The target is prophage pi2 protein 40 from Lacticaseibacillus paracasei.

Target sequence: MEKQITIDNKVITLKGSGAIPILYKSQFGTDFFGDVIQFSALAGPLDQAVDEDGNLDVTQLNPEQLDGLDLSVLYRLIWIFAKHADSSIAPMEEWFGQFDSFPLGDVMPAVTEILTALFKTSKK

Starting design, an 85-residue minibinder: SSPVRRAIRAIARTALRFGIYLPDDPESRRLLRRAAREGDDAEAFRRFLERLRRRAREEGNDMVEQFAEAALRELDQAEEEERRQ

This is the structural model for those sequences.
């Protein structure tokens, strides 16, 4: 599954496939599925903050939810999907350094769609 | 708070978010909702994860099987951590 998003006026392609768990472990040394479980701790509260128009209202999150969030997992997921789509992208630190802002409202839904599609794939 | 409670809640929220439950077992979604909210009844939650792994393996659903295996490892680690406290 591929998805394009715009971050800071740059078009970014994200790609998910059955290869992601292997690529993730190879790149970061951690278990993809365990990190997805960590990521979903934020996803629950954020779903409650989505209004009827689908907009994310971060003011609905309490300071504990914001401070307790390990955003490193989100960054790893985004980068591995981007790297899978385009093997020529810069190393993670340099690649994220190009963005002045990281729009949560655009990024989280894209990551969630790719993850949902990965778990609905039922055949080898 | 309890590492086991935190692990159960995190796993259950993930399962609910991505639709990872037993569709022919109507109690599985109710169990997941309670687990996501309370993080209790670790024995029942472990049995659910074991059933999920078995069903995913039988159906050839590698991603859900690997999720269940990772979730069981997370639960094992949380139980070990709690015993050290």
């Amino acid at each position: 599954m591929e998805k394009q998003i715009t971050i800071d006026n740059k078009v970014i392609t994200l790609k998910g496939s059955g290869a992601i768990p292997i690529l993730y472990k190879s790149q970061f040394g951690t278990d993809f599925f365990g990190d997805v479980i960590q990521f979903s701790a934020l996803a629950g509260p954020l779903d409650q903050a989505v209004d009827e128009d689908g907009n994310l209202d971060v003011t609905q999150l309490n300071p504990e939810q914001l401070d307790g969030l390990d955003l490193s997992v989100l960054y790893r997921l985004i980068w591995i999907f981007a790297k899978h789509a385009d093997s020529s992208i810069a190393p993670m630190e340099e690649w994220f350094g190009q963005f002045d802002s990281f729009p949560l409202g655009d990024v989280m839904p894209a990551v969630t769609e790719i993850l949902t599609a990965l778990f609905k794939t039922s055949k080898k | 708070s309890s590492p086991v409670r935190r692990a159960i809640r995190a796993i259950a929220r993930t399962a609910l978010r991505f639709g990872i439950y037993l569709p022919d077992d109507p109690e599985s979604r109710r169990l997941l909702r309670r687990a996501a909210r309370e993080g209790d009844d670790a024995e029942a939650f472990r049995r659910f994860l074991e059933r999920l792994r078995r069903r995913a393996r039988e159906e050839g659903n590698d991603m859900v099987e690997q999720f269940a295996e990772a979730a069981l490892r997370e639960l094992d680690q949380a139980e070990e951590e709690e015993r050290r406290q």

All structures here were computed, and every effect on binding is a prediction drawn from them rather than a measurement.

## Mutant 1: Val64Met

Val64Met, in the binder's fourth helix, scored about the same as the starting design. Valine only grazed the target's Phe119, and the longer methionine did no more. The starting sequence remained the working design.

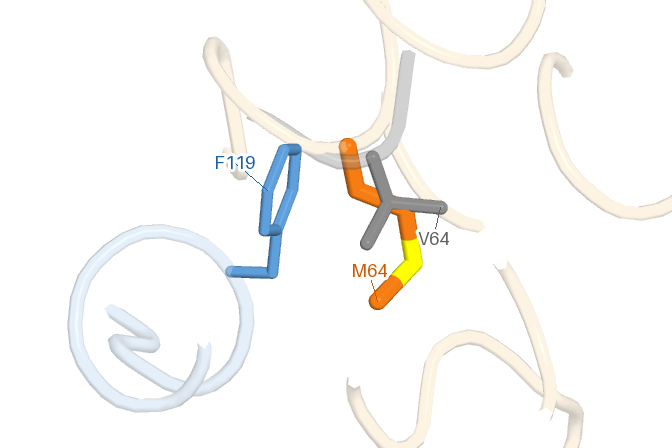
Val64Met beside the target's Phe119, with the old side chain in gray, the new one in orange and the target in blue. Throughout, dashed lines are the polar contacts of just the one model drawn; a bond that most other predictions lack is treated as absent in the text.

## Mutant 2: Phe67Asp

Phe67Asp was predicted to diminish binding greatly and was dropped. The phenylalanine, also in helix 4, had rested against the target's Ile37 and Phe119, while the mutant could not be placed reliably on the target. Aspartate is small and charged, so it probably gave up that hydrophobic contact and brought a carboxylate to a surface unable to replace its surrounding water.

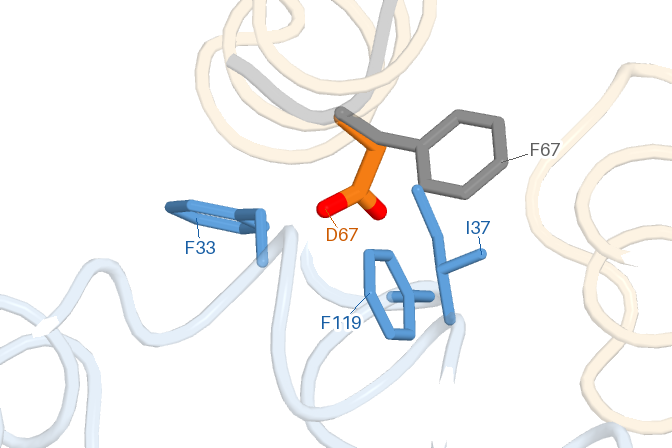
Phe67Asp, laid onto the earlier design's pose, with the target's Phe33, Ile37 and Phe119.

## Mutant 3: Arg17Gly

Predicted affinity held steady with Arg17Gly in helix 1. The arginine had brushed the target's Ser40, Ala43, Asp47 and Thr112, and glycine made only glancing contact with Thr116. Since the entire side chain could go, it evidently contributed little, despite the nearby aspartate. The working design kept its arginine.

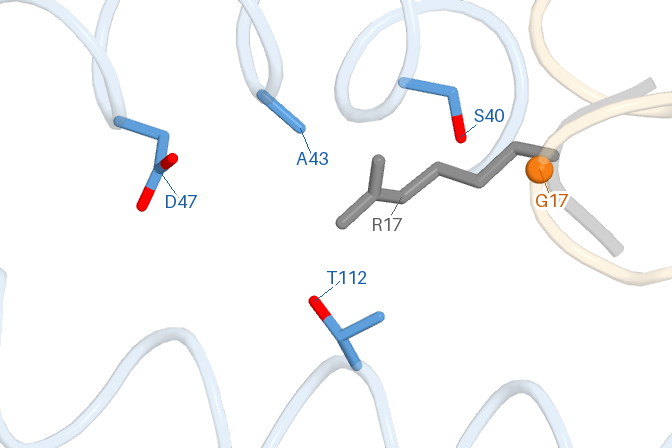
Arg17Gly with the target's Ser40, Ala43, Asp47 and Thr112.

## Mutant 4: Thr14Asp, Met63Arg, Phe67His, Glu74Asp

Together, Thr14Asp, Met63Arg, Phe67His and Glu74Asp scored far below the working design and were discarded. No dependable model of the complex emerged.

In helix 1, Thr14 had touched the target's Ile37 and Ser40 and hydrogen-bonded to the serine. In helix 4, Met63 had nestled among the target's Pro21, Phe33, Leu118 and Phe119, whereas Glu74 was peripheral. Putting charged or polar groups at binder positions 14, 63 and 67 probably clashed with this largely oily surface, though no one mutation can be blamed.

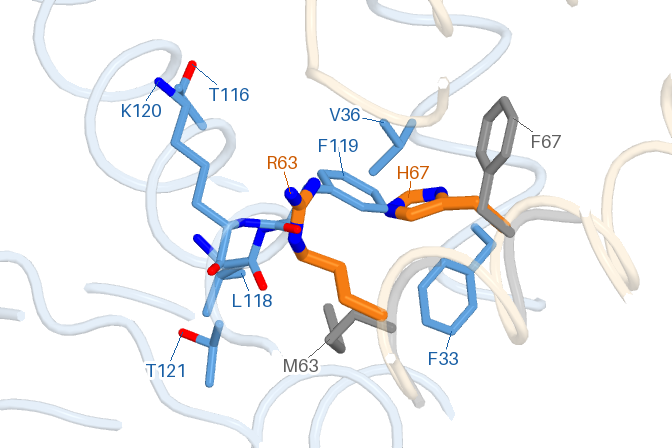
Met63Arg and Phe67His, laid onto the earlier design's pose, with target residues including Phe33, Leu118 and Phe119.

## Mutant 5: Thr14Asn, Arg17Leu, Gly60Tyr, Phe67Val

Predicted affinity decreased sharply with Thr14Asn, Arg17Leu, Gly60Tyr and Phe67Val, and none was kept. The binder's placement became uncertain. Its Arg17 and loop residue Gly60 had hardly engaged the target, which makes the other two changes likelier causes. Asparagine lacks threonine's methyl group, and valine, though hydrophobic, may be too short to span the target's Ile37 and Phe119.

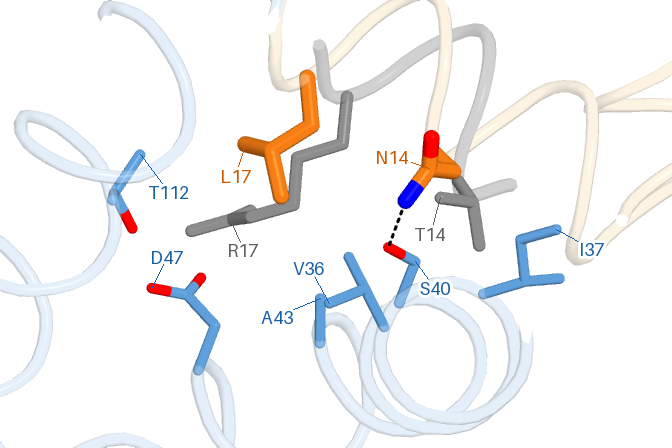
Thr14Asn and Arg17Leu with target residues including Ile37, Ser40 and Ala43.

## Mutant 6: Gln66Ile

The helix 4 mutant Gln66Ile was predicted to bind much more weakly and was set aside. Isoleucine lay against the target's Phe33, as glutamine had, and the binder's Phe67 now reached that ring too. However, the binder's Met63 lost its contact with Phe119, and Ala70 lost its contact with Phe33. The branched side chain may have disturbed how the helix sat, so extra hydrophobicity was no guarantee of a better fit.

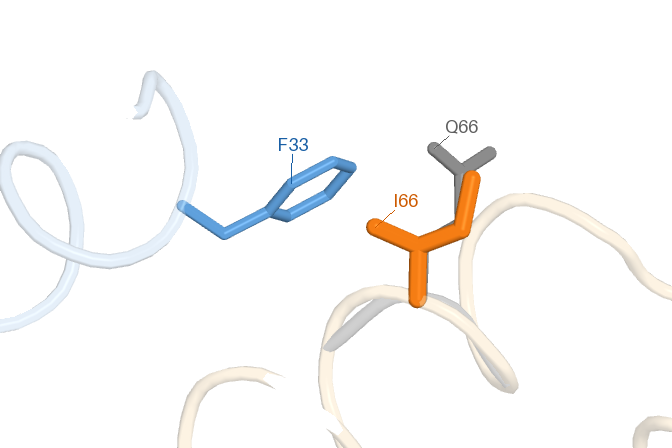
Gln66Ile beside the target's Phe33.

## Mutant 7: Ile11Arg, Phe18Ile, Met63Arg, Phe67Met

The combination of Ile11Arg, Phe18Ile, Met63Arg and Phe67Met scored well below the working design and went no further. It yielded no trustworthy binding geometry. In helix 1, Ile11 had covered the target's Ile37, and Phe18 had lain across Leu115, Thr116 and Phe119. Adding charges at hydrophobic sites while removing both aromatic rings plausibly undermined the contributions of helices 1 and 4 at once.

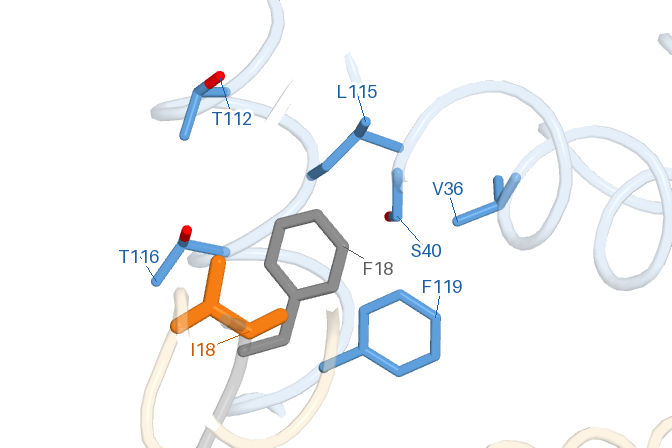
Phe18Ile, laid onto the earlier design's pose, with target residues including Leu115, Thr116 and Phe119.

## Mutant 8: Phe18Ile, Ile20Met, Met63Tyr, Phe67Leu

Phe18Ile, Ile20Met, Met63Tyr and Phe67Leu were jointly predicted to diminish binding by a wide margin, leaving the working design unchanged. The binder's Ile18 still reached the target's Phe119 but not Leu115 or Thr116, and Met20, in the loop after helix 1, lost isoleucine's hold on Phe119.

Helix 4 actually gained contacts. Tyr63 kept methionine's partners, added the target's Gly18 and Ser122, and hydrogen-bonded to the backbone of its Ser17, while Leu67 added Phe33. Those gains apparently did not make up for what was lost.

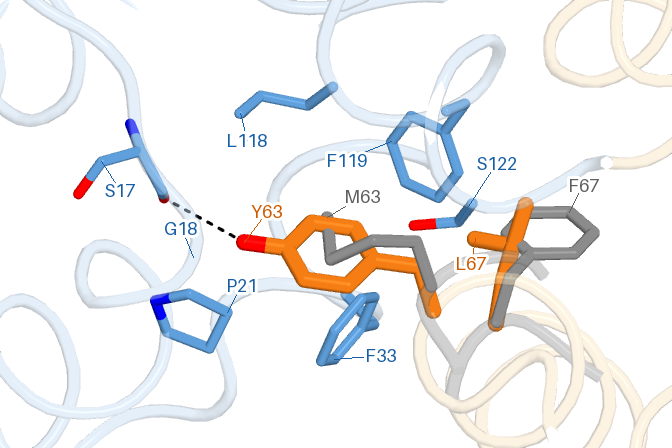
Met63Tyr and Phe67Leu with target residues including Ser17, Pro21, Phe33 and Phe119.

## Mutant 9: Arg17Ile, Ile20Val, Asn61Asp, Gln66Thr

With Arg17Ile, Ile20Val, Asn61Asp and Gln66Thr, predicted affinity decreased steeply, and the set was rejected. The model offered no convincing arrangement of the two proteins. Valine shortened a binder side chain that had reached the target's Phe119, and the loop's Asn61, which had skimmed the target's Ser122, acquired a charge. Threonine, like isoleucine before it, branches close to the backbone and may have suited position 66 poorly, but these effects cannot be separated.

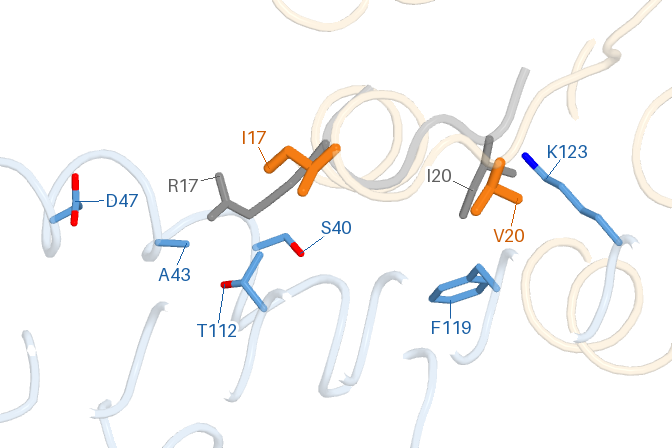
Arg17Ile and Ile20Val with target residues including Ser40, Thr112 and Phe119.

## Mutant 10: Ile11Thr, Gly60Pro, Met63Asn, Arg73Met

A mutant carrying Ile11Thr, Gly60Pro, Met63Asn and Arg73Met scored far below the working design and was not retained. Thr11 only skimmed the target's Ile37, Asn63 no longer reached the target's Pro21, and Met73 could not form arginine's salt bridge to Asp31. Pro60 had no lasting contact.

Hydrogen bonds did appear, from the binder's Asn63 and Asn61 to the backbone of Leu118 and Phe119 respectively, and Val64 settled against Phe119. These seem to have been poor compensation for the lost packing and charge pairing.

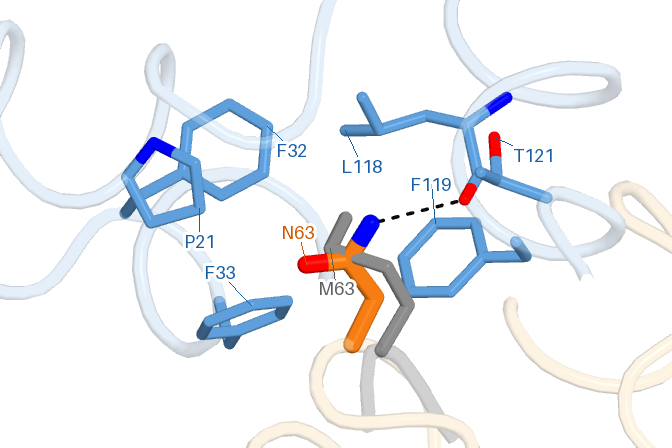
Met63Asn with target residues including Pro21, Phe33, Leu118 and Phe119.

## Mutant 11: Leu22Asp

Leu22Asp was predicted to boost binding, and this mutant became the working design. Neither side chain, in the loop after helix 1, made sustained contact with the target, so the contacts do not explain the gain. One possibility is that aspartate favored a loop shape that helped position the binder's nearby Phe18 and Ile20.

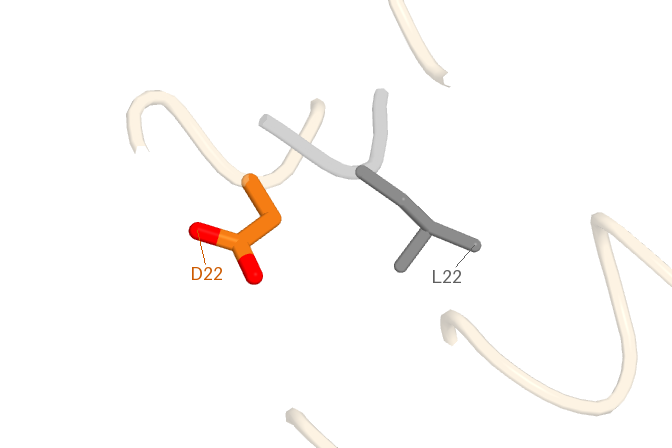
Leu22Asp, with no target residue close enough to be drawn.

## Mutant 12: Ala70Ser

Ala70Ser, in helix 4, left predicted affinity essentially unchanged. Alanine had leaned on the target's Phe33, whereas serine used its hydroxyl to hydrogen-bond with Asp31. Swapping a small hydrophobic contact for a polar one looked like an even trade, and the working design stayed as it was.

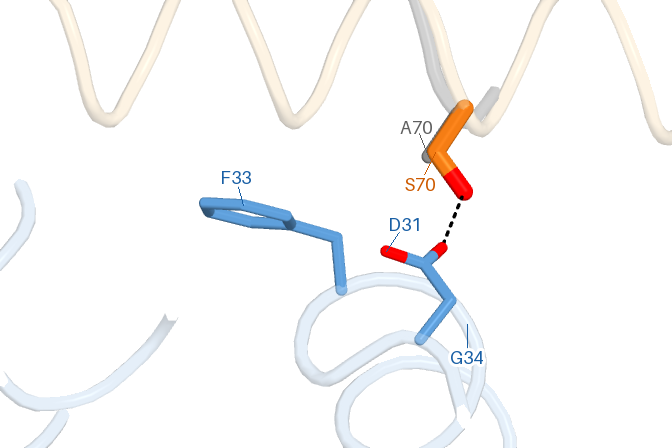
Ala70Ser with the target's Asp31, Phe33 and Gly34.

## Mutant 13: Ile11Met, Phe18Met, Gln66Glu, Phe67Arg

Combining Ile11Met, Phe18Met, Gln66Glu and Phe67Arg gave a mutant predicted to bind far more weakly, and it was abandoned. Its position on the target was unresolved. In the working design, the binder's Phe18 now contacted the target's Val36, Phe39 and Thr112 as well as Leu115, Thr116 and Phe119, a broad patch that methionine might struggle to cover. The new charges at binder positions 66 and 67 would also have faced the hydrophobic Phe33, Ile37 and Phe119.

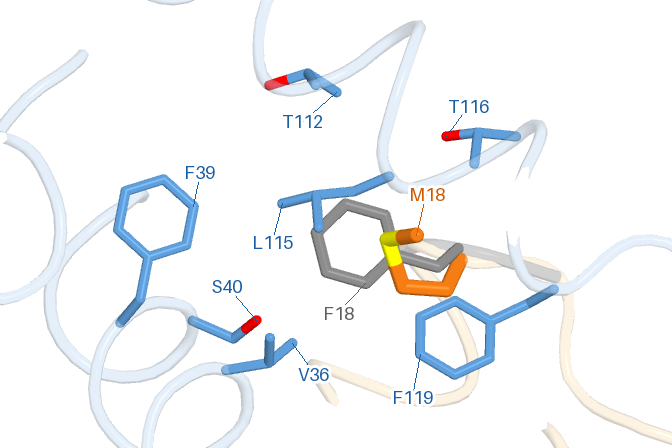
Phe18Met, laid onto the earlier design's pose, with target residues including Val36, Phe39, Leu115 and Phe119.

## Mutant 14: Ile20Met, Arg33Glu, Ala70Ser, Glu74Ile

Predicted affinity increased with Ile20Met, Arg33Glu, Ala70Ser and Glu74Ile, and all four joined Leu22Asp in the working design. Ser70 hydrogen-bonded to the target's Asp31 while also touching Phe33, and Met20 preserved the contact with Phe119. Ile74, like the glutamate it replaced, only grazed the target's Gly34 and Ile37. The binder's Glu33, in helix 2, stayed clear of the interface.

Meanwhile, the binder's Phe67 exchanged Phe119 for the target's Phe33, and Arg73 lost its salt bridge to Asp31. Helix 4 may have found a better seat, but no single mutation earns the credit, and Ala70Ser alone had been neutral.

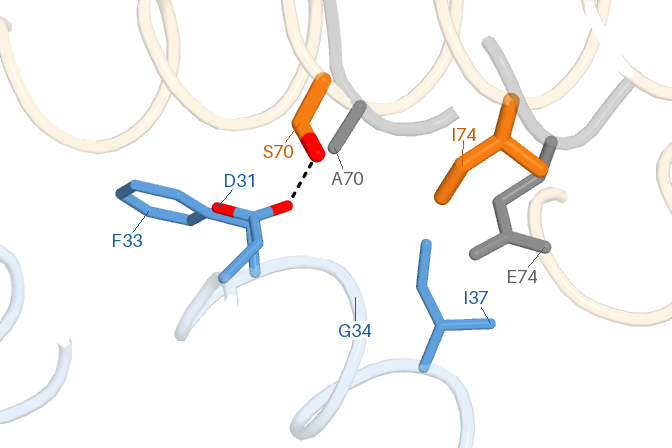
Ala70Ser and Glu74Ile with the target's Asp31, Phe33, Gly34 and Ile37.

## Mutant 15: Tyr21Pro

Tyr21Pro scored level with the working design and was not adopted. This binder loop position had no persistent contact with the target before or after. The loop apparently tolerated both losing the aromatic ring and gaining proline's backbone constraint.

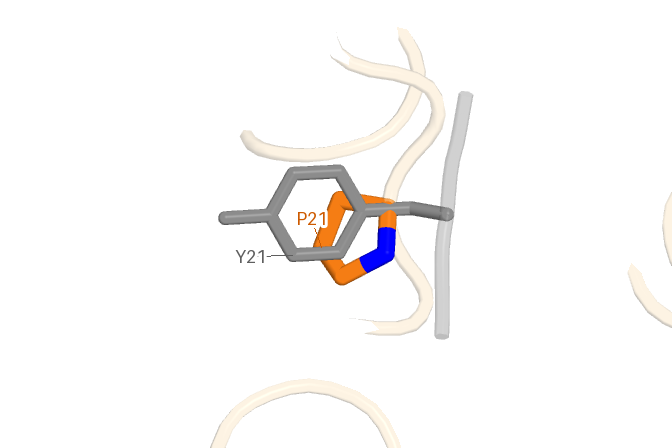
Tyr21Pro, with no target residue near enough to show.

## Mutant 16: Arg13Tyr, Phe18Trp, Arg55Ile, Glu59Phe

Arg13Tyr, Phe18Trp, Arg55Ile and Glu59Phe together were predicted to diminish binding substantially and were passed over. The binder's Trp18 kept the target's Leu115 and Phe119 and picked up Thr112, but lost Val36, Phe39 and Thr116, suggesting that the larger ring fitted less well.

In helix 3, Ile55 and Phe59 gave up their predecessors' faint contacts with the target's Thr121. The binder's Val64, which lay against Phe119 in the working design, also came away. New contacts from Tyr13 to the target's Ser40 and from Ile74 to Ile37 were evidently not enough.

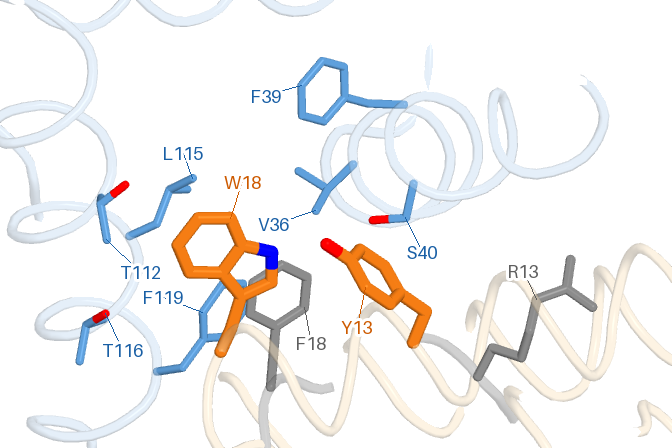
Phe18Trp and Arg13Tyr with target residues including Val36, Phe39, Ser40 and Phe119.

## Mutant 17: Ala10Val, Phe18Val, Met20Tyr, Met63Tyr

The mutant with Ala10Val, Phe18Val, Met20Tyr and Met63Tyr scored far below the working design and was discarded. The binder shifted on the target. Its Val18 retained only Phe119, Thr14 no longer nestled against Ile37 and Ser40, and both Tyr63 and Val64 lost touch with Phe119.

There were gains, including Val10 against the target's Ile37 and Ala41, a hydrogen bond from Tyr20 to the Phe119 backbone, and the return of the salt bridge between Arg73 and Asp31. The result suggests that these mattered less than the central packing that was lost.

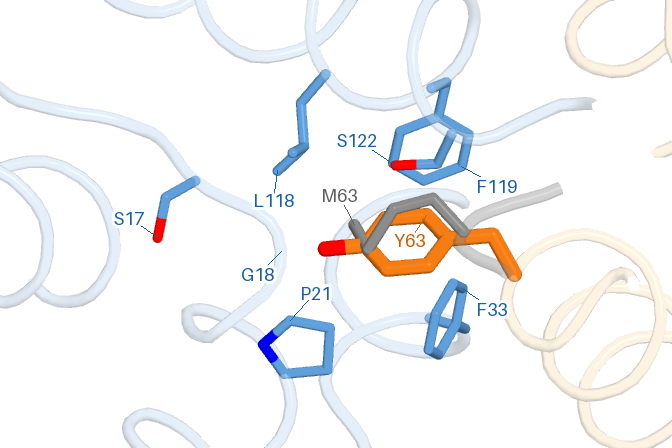
Met63Tyr with target residues including Pro21, Phe33, Leu118 and Ser122.

## Mutant 18: Thr14Ile, Arg17Met, Phe67Trp, Ser70Leu

Thr14Ile, Arg17Met, Phe67Trp and Ser70Leu brought a large decrease in predicted affinity and were not kept. The complex could not be modeled with any certainty. Ile14 and Leu70 lacked the hydroxyls that had bonded to the target's Ser40 and Asp31. Together with Trp67, they also added bulk where the binder already met the target, so crowding may have contributed.

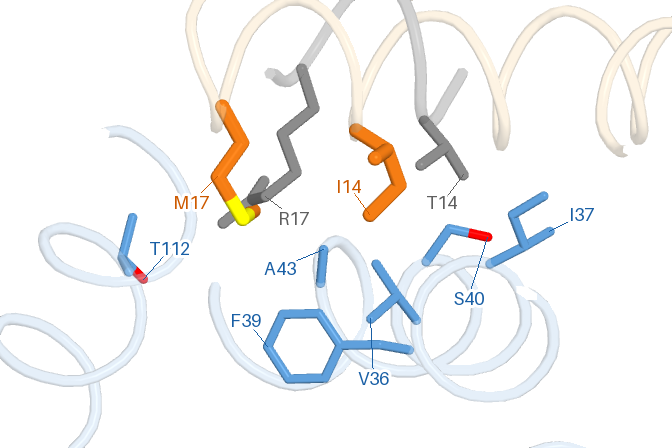
Arg17Met and Thr14Ile with target residues including Ile37, Ser40 and Ala43.

## Mutant 19: Arg13Ala, Val64Pro, Gln66Ala, Phe67Glu

With Arg13Ala, Val64Pro, Gln66Ala and Phe67Glu, the binder was predicted to bind much more weakly, so the working design stood. Position 13 remained marginal and Ala66 still touched the target's Phe33, but Pro64 lost Phe119 and Met63 lost the target's Pro21. Glu67 sat against the target's Phe33 and Phe119, probably a costly place for a charge. Proline may also have distorted helix 4.

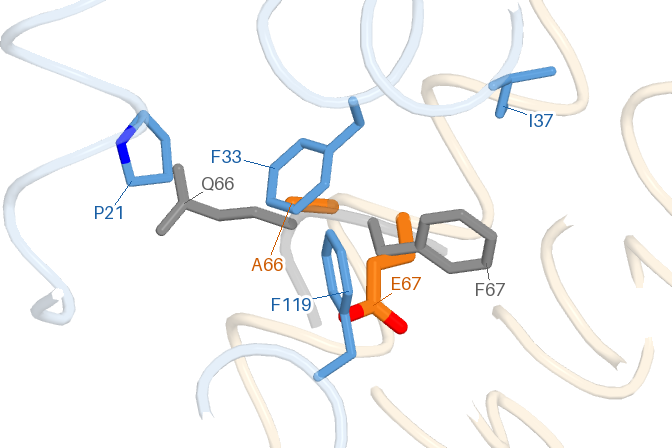
Phe67Glu and Gln66Ala with the target's Pro21, Phe33, Ile37 and Phe119.

## What the target wants

The best design was mutant 14, which carried Ile20Met, Leu22Asp, Arg33Glu, Ala70Ser and Glu74Ile. It scored far above the starting design, with a confidently predicted interface.

Final sequence: SSPVRRAIRAIARTALRFGMYDPDDPESRRLLERAAREGDDAEAFRRFLERLRRRAREEGNDMVEQFAESALRILDQAEEEERRQ

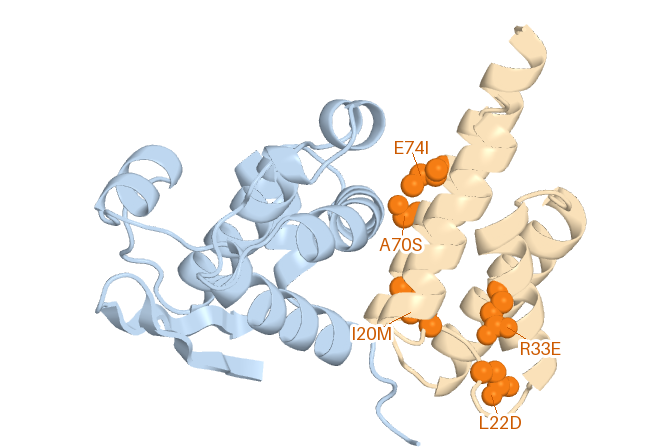
The final complex, with the target in pale blue, the binder in pale orange and the side chains that differ from the start as orange spheres.

The predictions favor close hydrophobic coverage of the target's Phe33, Ile37 and Phe119 and their neighbors. The binder's Phe18, Met63 and Phe67 carry much of it, supported by Ile11 against Ile37 and by Met20 and Val64 against Phe119. Phenylalanine looks preferable at 18 and 67, and flexible methionine at 63. Every mutant that replaced one of them scored far lower, although only Phe67Asp did so in isolation.

Around that core, the models favor compact polar groups on the binder: Thr14 bonding to the target's Ser40, Ser70 to Asp31, and Asn61 to the backbone of Phe119 and Lys120. They also favor keeping Gln66 beside the target's Phe33 and placing aspartate at binder position 22, outside the interface. Binder positions 17 and 21 appear more forgiving.

The predictions argue against charges on the hydrophobic patch, smaller or bulkier replacements for the two phenylalanines, branching near the backbone at position 66, and trading central packing for extra contacts at the rim.